Biochemist: This site mixes exposed hydrophobic side chains with charges of both signs, so an antibody must cover greasy surface without stranding polar groups. The target is a DUF2325 domain-containing protein from Deferribacterales, possibly just one domain of it.

The target sequence is: MTVSIVGGLDRLEKDYINAGKTLGVKTKVILKKQTHIADILENSDAIVLLTSNIAHGVASKARNISKQKNVPLFQVHNCSVKSVGGTIEKCLKLFDSGECMGDCINCSQFAKNA

The starting antibody Fv is: VH: EVKLLESGPGLVQPSQTLSLTCTVSGFSLNFFGVSWVRQPPGKGLEWIAAIFRNGDKSYNSALKSRLSINRDTSKSQVFLKMNSLQTEDTAIYFCTRQPNSDAFRYWGPGTMVTVSS VL: DIQMTQSPPSLSASLGDKVTITCQASQDIDMDVAWYQQKPGKAPRQLIRYGVPSTLGTPSRFSGSGSGRDFSFSISNVASEDIASYYCLQYDSLFTFGAGTKLEIK

In silico complex, binder last:
């Protein structure tokens, strides 16, 4: 399972990656606008959008990819490592059992089709 | 619960075209793709083709010229075709649920395909 | 294409042994390796993924480790129910299975 983390703090990037590793989840962290962001996001299994520390254009792109390419997207305000780890756990529960939790785009439709 | 079920002809002759169907339930093809993996009798596993949730397709490079994968999302079905069958194509064919970027957790029981005169 | 060199091709163990199976990737694949158990006539069962147990029901005596190119899978306290073939899978770029390891109990 690959989760893209959109936003967050530069100094926590490695900590976000390590939180995913302990859960068996590969993470890709997108802190700023970059080339190929659409390819990274649409090839992810889920997106975690950290709304407290993100450029509006990047956030809008992530939401559009989620809707157009059927990628579940969890929105979360708190960009702490604990909050990101908890959200990655929600991604795993969605994929394993269809349990839809938290503020997620496309999760209800995903769970209904389960 | 996630389920996959392969269906196919069982016995085919060399040079013919193999047609396999994977019927899925417990998930939508809008959110997960399907891969095909085969196993010749007494031999190892070989990934052969995938169709992803966005409709993108990938093939094992050694088999690509003979393979075609397609889907009907409204019927929850994925179709694999393999042209120009040879006896070495005799195998159990499995379909598996294809995440965008993960390994294969959910498998069908497999269907045996025998290529013989 | 990424190749996976799995060894040994077969392994004979006594009950209670610890056994280790290795896979080497032809290039750096980070931790994108899964390990499967397959019993005769059955679909493969995923035991380990990304260095951790696959969800629910993976016995704690199964473990995986490694990153980059060198990967190991271990069974501690081997039981008769572990008689099976074991496969590594890389999923970094498309998908490549190792050739497999047949485990037998002597």
């Amino acid at each position: 399972m690959t989760v893209s983390i959109v936003g967050g703090l530069d100094r926590l990037e490695k900590d976000y990656i390590n939180a995913g590793k302990t859960l068996g989840v590969k993470t890709k962290v997108i802190l700023k606008k970059q080339t190929h962001i659409a390819d990274i996001l649409e090839n992810s299994d889920a997106i975690v959008l950290l709304t407290s520390n993100i450029a509006h254009g990047v956030a809008s792109k992530a939401r559009n990819i989620s809707k157009q390419k059927n990628v579940p997207l969890f929105q979360v305000h708190n960009c702490s490592v604990k909050s990101v780890g908890g959200t990655i756990e929600k991604c795993l529960k969605l994929f394993d059992s269809g349990e839809c939790m938290g503020d997620c785009i496309n999760c209800s439709q995903f769970a209904k089709n389960a | 619960e996630v389920k996959l079920l392969e269906s196919g002809p069982g016995l085919v002759q060399p040079s013919q075209t193999l047609s396999l169907t994977c019927t899925v339930s417990g998930f939508s093809l809008n959110f997960f793709g399907v891969s095909w993996v085969r196993q010749p009798p007494g031999k190892g596993l070989e990934w052969i083709a995938a169709i992803f949730r966005n409709g993108d397709k990938s093939y094992n490079s050694a088999l690509k010229s003979r393979l075609s994968i397609n889907r009907d999302t409204s019927k929850s079905q994925v179709f694999l075709k393999m042209n120009s069958l040879q006896t070495e194509d005799t195998a159990i064919y499995f379909c598996t649920r294809q995440p965008n970027s993960d390994a294969f957790r959910y498998w069908g029981p497999g269907t045996m395909v025998t290529v013989s005169s | 294409d990424i190749q996976m060199t799995q060894s040994p091709p077969s392994l004979s163990a006594s009950l209670g042994d610890k056994v280790t199976i290795t896979c080497q990737a032809s290039q750096d694949i980070d931790m994108d390796v899964a390990w499967y158990q397959q019993k005769p006539g059955k679909a493969p069962r995923q035991l380990i993924r990304y260095g951790v147990p696959s969800t629910l029901g993976t016995p704690s005596r199964f473990s995986g480790s490694g990153s980059g190119r060198d990967f190991s899978f271990s069974i501690s306290n081997v039981a008769s129910e572990d008689i099976a073939s074991y496969y590594c899978l890389q999923y970094d770029s498309l998908f490549t299975f190792g050739a497999g390891t047949k485990l037998e109990i002597k």

Structural biologist: All structures and binding outcomes here are computed predictions, not measurements. Numbering runs sequentially along each chain. Antibody residues are labelled heavy-chain or light-chain, and all others belong to the target.

Biochemist: The first trial combines heavy-chain F52W/R105K with light-chain M31G. Heavy-chain Phe52 has no steady target contact, heavy-chain Arg105 forms a salt bridge with Asp96, and light-chain Met31 rests against Lys21. What happens?

Structural biologist: The combination is predicted to improve binding and becomes the working design. Lysine keeps the salt bridge, neither tryptophan nor glycine makes steady contact, and heavy-chain Tyr106 gains a hydrogen bond to Asp96. That bond may help, but no edit can be credited individually.

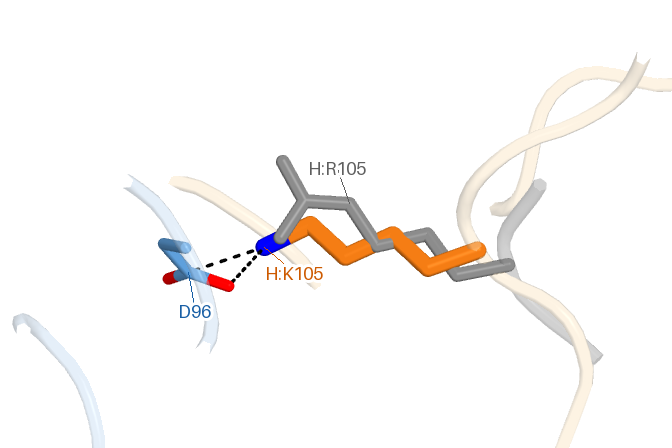
Heavy-chain R105K beside Asp96, with the old side chain gray, the new one orange and target residues blue. The close-ups each come from a single predicted structure, whose polar contacts are dashed; the description keeps to bonds found in a majority of the models.

Biochemist: What about heavy-chain F31Q? That CDR-H1 phenylalanine lies against Asn70, Asn106, Gln109 and Phe110.

Structural biologist: It brings a large predicted loss. Glutamine retains only Phe110, and hydrogen bonds to Asn70, Ser44 and Asp45 disappear elsewhere. The broad ring probably seats the loop in a way a flexible amide cannot.

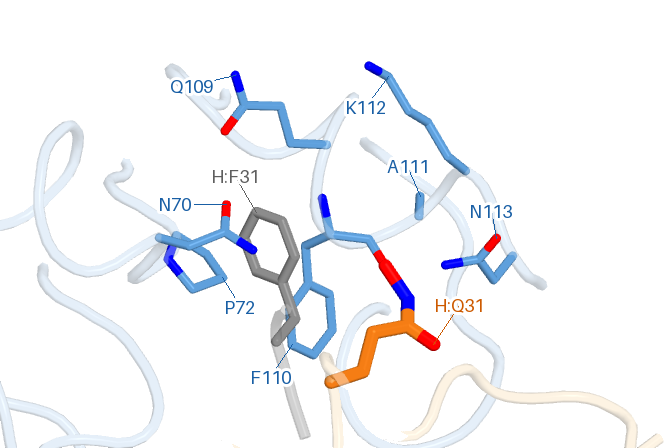
Heavy-chain F31Q with Asn70, Gln109 and Phe110.

Biochemist: Suppose that same ring becomes leucine, heavy-chain F31L, together with light-chain V52Y, where valine touches Gly24?

Structural biologist: Predicted binding is severely impaired, and the complex cannot be modelled reliably. Leucine may cover too little surface, or tyrosine may crowd Gly24; this trial cannot separate the two.

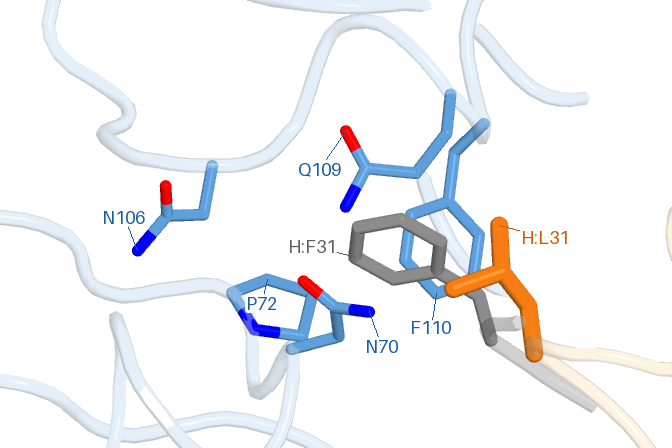
Heavy-chain F31L with Asn70, Asn106, Gln109 and Phe110.

Biochemist: Next is heavy-chain K105N with light-chain D30W/D32N. The lysine pairs with Asp96, and both CDR-L1 aspartates pair with Lys26.

Structural biologist: The predicted loss is large, with no dependable binding geometry to inspect. All the replacements are neutral, so removing charge partners on both chains is a plausible cause, though tryptophan's bulk could contribute.

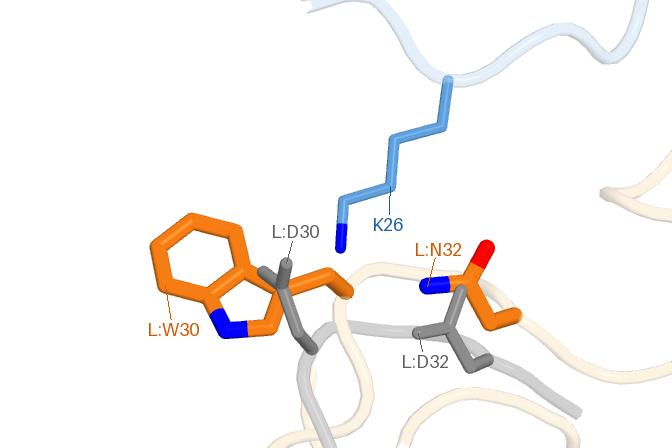
Light-chain D30W/D32N beside Lys26.

Biochemist: And heavy-chain S28D? In the working design, this CDR-H1 serine makes no steady target contact.

Structural biologist: That is predicted to impair binding. Aspartate settles against Asn113, which does not explain the loss. Possibly it sheds water without finding a partner for its charge.

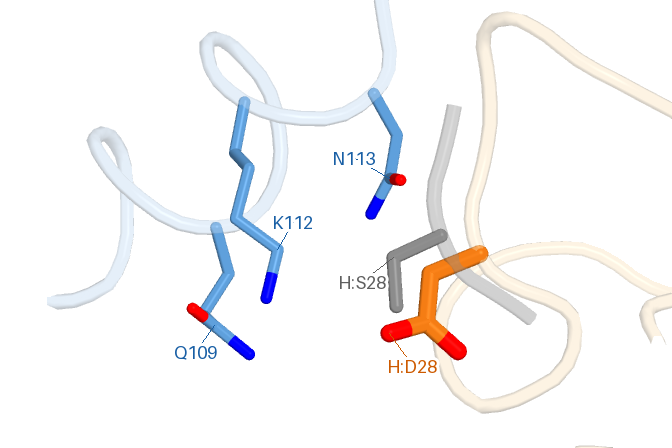
Heavy-chain S28D near Gln109, Lys112 and Asn113.

Biochemist: In CDR-H3, heavy-chain N100S shortens an asparagine that touches Asn43 and hydrogen-bonds to the backbones of Glu42 and Asn43. Its own backbone bonds to Asp45.

Structural biologist: Predicted binding is essentially unchanged, so the working design keeps asparagine. Serine preserves only the Asp45 bond, suggesting that the amide's contacts add little, perhaps because water serves those groups about as well.

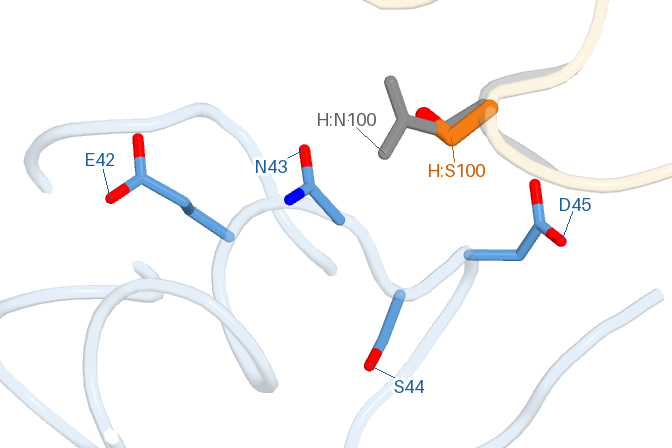
Heavy-chain N100S beside Glu42, Asn43, Ser44 and Asp45.

Biochemist: How does heavy-chain F27L/S101P fare? The phenylalanine grazes Lys112, while the serine hydrogen-bonds to Thr2 and, through its backbone, to Asp45.

Structural biologist: The pair is predicted to impair binding greatly. Leucine reaches Phe110, but proline only brushes Met1 and Asp45. Lacking both a hydroxyl and a backbone NH, proline is a reasonable suspect. CDR-H1 contacts also rearrange, however, giving up the Asn70 hydrogen bond, so either edit could be responsible.

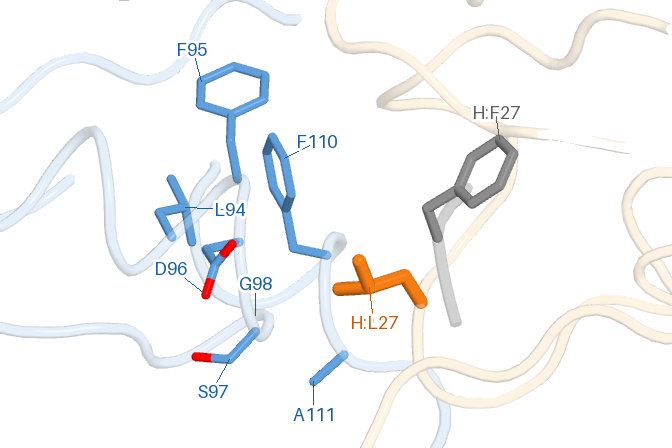
Heavy-chain F27L near Phe95, Asp96 and Phe110.

Biochemist: Now take heavy-chain F32P with light-chain Y50H. The phenylalanine nestles against Phe95 and Phe110; the CDR-L2 tyrosine spans Lys21, Gly24, Val25 and Lys26.

Structural biologist: A large predicted loss follows. Proline makes no steady contact, and histidine reaches only Gly24 and Lys26. Both patches lose coverage, which probably outweighs the hydrogen bonds gained by heavy-chain Ser101.

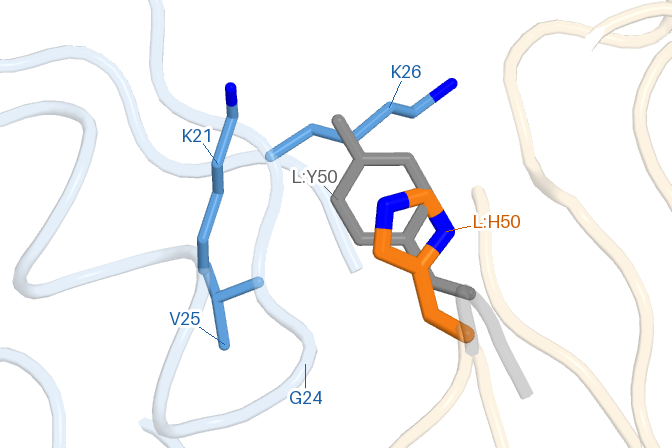
Light-chain Y50H with Lys21, Gly24, Val25 and Lys26.

Biochemist: What of heavy-chain Q98N/S101Y? The glutamine has no steady target contact, and the serine bonds to Thr2 and Asp45.

Structural biologist: These edits are predicted to impair binding substantially. Asparagine still makes no steady contact. Tyrosine lies against Thr2 and Asn43 and hydrogen-bonds to Met1 and Asn43, but the serine's bonds vanish, as do bonds elsewhere to Glu42 and Asn70. Its bulk may displace neighbouring loops, although the asparagine could also reshape CDR-H3.

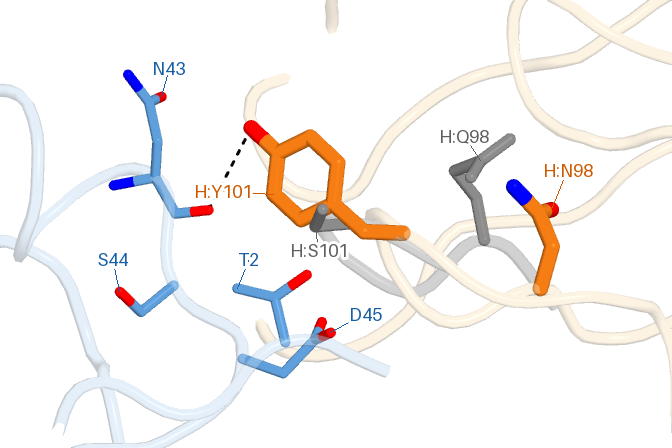
Heavy-chain Q98N/S101Y with Thr2, Asn43, Ser44 and Asp45.

Biochemist: Another trial is heavy-chain F32Y/P99T/S101Y. The phenylalanine contacts Phe95 and Phe110, the proline skims Asp45, and the serine again holds Thr2 and Asp45.

Structural biologist: The result is a steep predicted loss, and the antibody's placement is uncertain. Tyrosine replacing that serine again accompanies a loss, but a hydroxyl among the target's phenylalanines or a loosened CDR-H3 could also be costly.

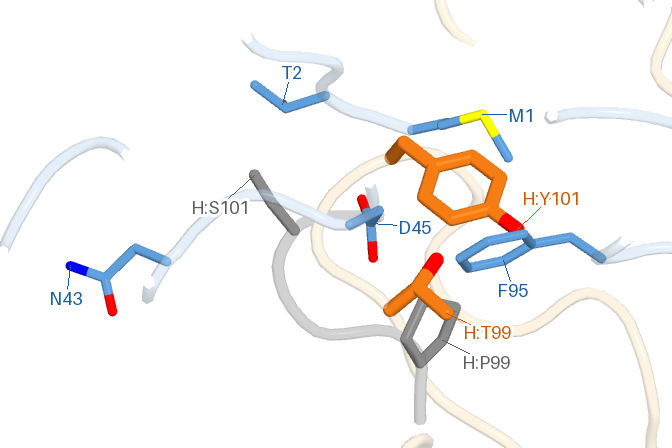
Heavy-chain P99T/S101Y, laid onto the earlier design's pose, with Met1, Thr2, Asn43, Asp45 and Phe95.

Biochemist: And heavy-chain F32S/P99R/Y106F? Besides that same phenylalanine and proline, it changes a tyrosine that hydrogen-bonds to the side chain and backbone of Asp96.

Structural biologist: Again the predicted loss is large, and no trustworthy arrangement emerges. Serine offers little hydrophobic surface, arginine adds bulk and charge, and phenylalanine lacks the hydroxyl. Any of these might matter.

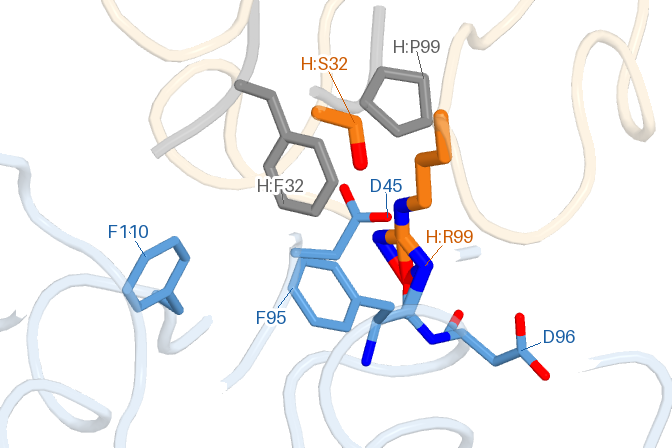
Heavy-chain F32S/P99R near Asp45, Phe95, Asp96 and Phe110.

Biochemist: Consider heavy-chain F32M with light-chain F95W. The first ring meets the target's Phe95 and Phe110; the second, in CDR-L3, has no steady target contact.

Structural biologist: Together they give a predicted gain and enter the working design. Methionine keeps both contacts, tryptophan makes no steady ones, and heavy-chain Asn100 loosens its hold on Glu42 and Asn43. A flexible hydrophobic chain may fit the rings well, or tryptophan may support the loops internally. The contacts do not settle it.

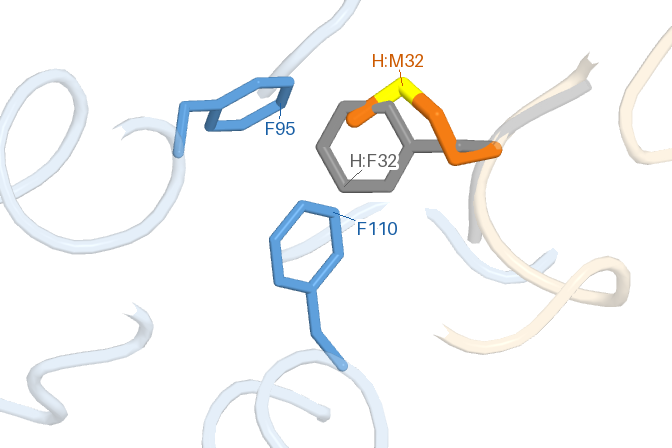
Heavy-chain F32M with Phe95 and Phe110.

Biochemist: What about heavy-chain D102T/Y106L? The aspartate touches Met1 and hydrogen-bonds to its backbone, while the tyrosine bonds to the backbone of Asp96.

Structural biologist: Binding is predicted to be strongly impaired. Threonine preserves the Met1 contacts, whereas leucine loses the Asp96 bond and only grazes Phe95. That points toward the missing tyrosine, although the aspartate's charge could also matter near the target's amino terminus.

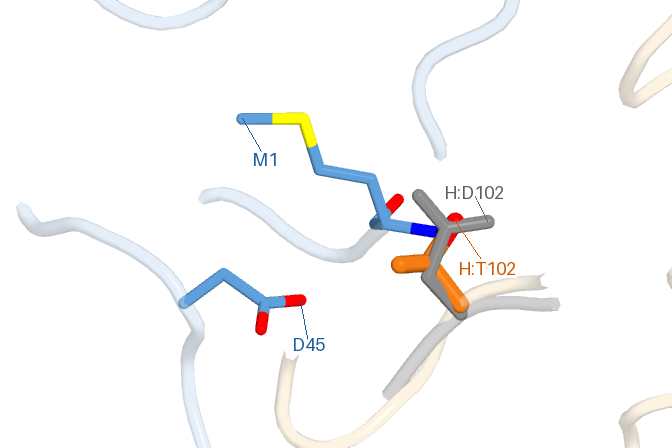
Heavy-chain D102T beside Met1 and Asp45.

Biochemist: Light-chain D32E lengthens an acid that forms a salt bridge with Lys26. What does that do?

Structural biologist: It is predicted to improve binding, and the working design takes it on. Glutamate keeps the salt bridge and also lies against the lysine. The extra methylene probably adds close contact while preserving the charge pairing.

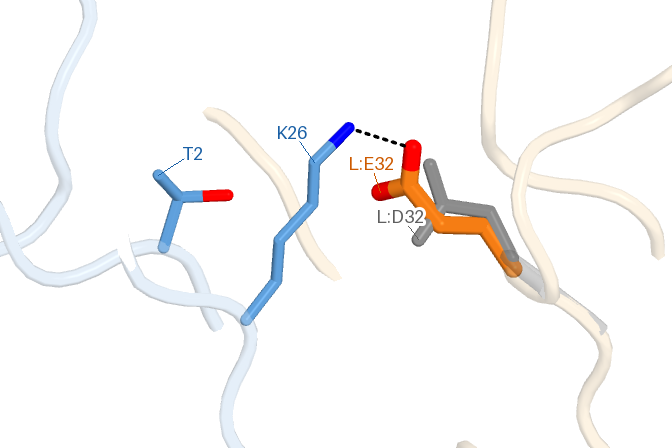
Light-chain D32E with Thr2 and Lys26.

Biochemist: And light-chain Y50Q, replacing the ring that covers Lys21, Gly24, Val25 and Lys26?

Structural biologist: That causes a large predicted loss. Glutamine touches only Gly24. Light-chain Val52 loses Gly24, light-chain Glu32 no longer nestles against Lys26, and heavy-chain Tyr106 loses a bond to Asp96. The broad ring likely covers this stretch and steadies its neighbours, consistent with histidine's reduced reach earlier.

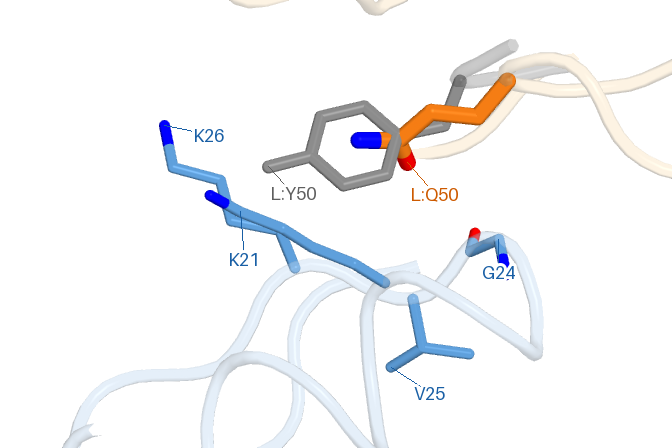
Light-chain Y50Q with Lys21, Gly24, Val25 and Lys26.

Biochemist: Which design comes out best overall?

Structural biologist: The one carrying heavy-chain F32M/F52W/R105K and light-chain M31G/D32E/F95W. Its predicted binding is greatly improved over the start, and its interface is modelled with confidence.

Its sequence is: VH: EVKLLESGPGLVQPSQTLSLTCTVSGFSLNFMGVSWVRQPPGKGLEWIAAIWRNGDKSYNSALKSRLSINRDTSKSQVFLKMNSLQTEDTAIYFCTRQPNSDAFKYWGPGTMVTVSS VL: DIQMTQSPPSLSASLGDKVTITCQASQDIDGEVAWYQQKPGKAPRQLIRYGVPSTLGTPSRFSGSGSGRDFSFSISNVASEDIASYYCLQYDSLWTFGAGTKLEIK

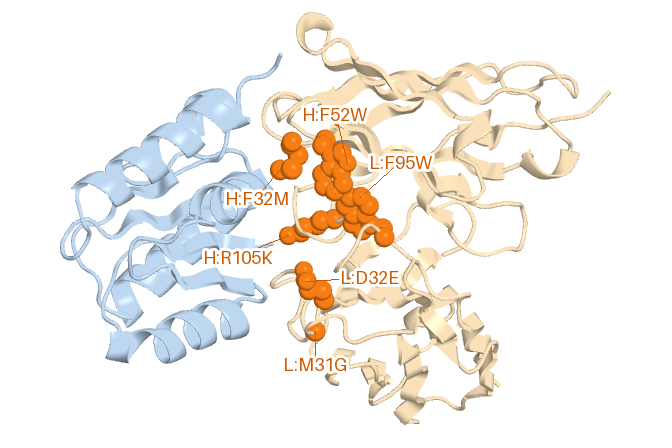
The whole final complex, with the target pale blue, the antibody pale orange and side chains that differ from the start as orange spheres.

Biochemist: So what does this target want from a binder?

Structural biologist: The predictions favor broad rings at heavy-chain 31, against Asn70 and Phe110, and at light-chain 50, across Lys21 and Gly24 through Lys26. Single edits support both, as they do glutamate over aspartate at light-chain 32, facing Lys26.

Combined edits suggest the rest. Heavy-chain 32 suits methionine or phenylalanine against Phe95 and Phe110. Asp96 is served by a positive charge at heavy-chain 105 and tyrosine at heavy-chain 106, while an acid at light-chain 30 also meets Lys26. Small, hydrogen-bonding serine fits heavy-chain 101 beside Thr2 and Asp45, and aspartate at heavy-chain 102 holds Met1. Heavy-chain 100 tolerates asparagine or serine.

The predictions argue against swapping the broad rings for glutamine or placing aspartate at heavy-chain 28. Less certainly, they discourage neutralizing the salt bridges or putting proline or tyrosine at heavy-chain 101.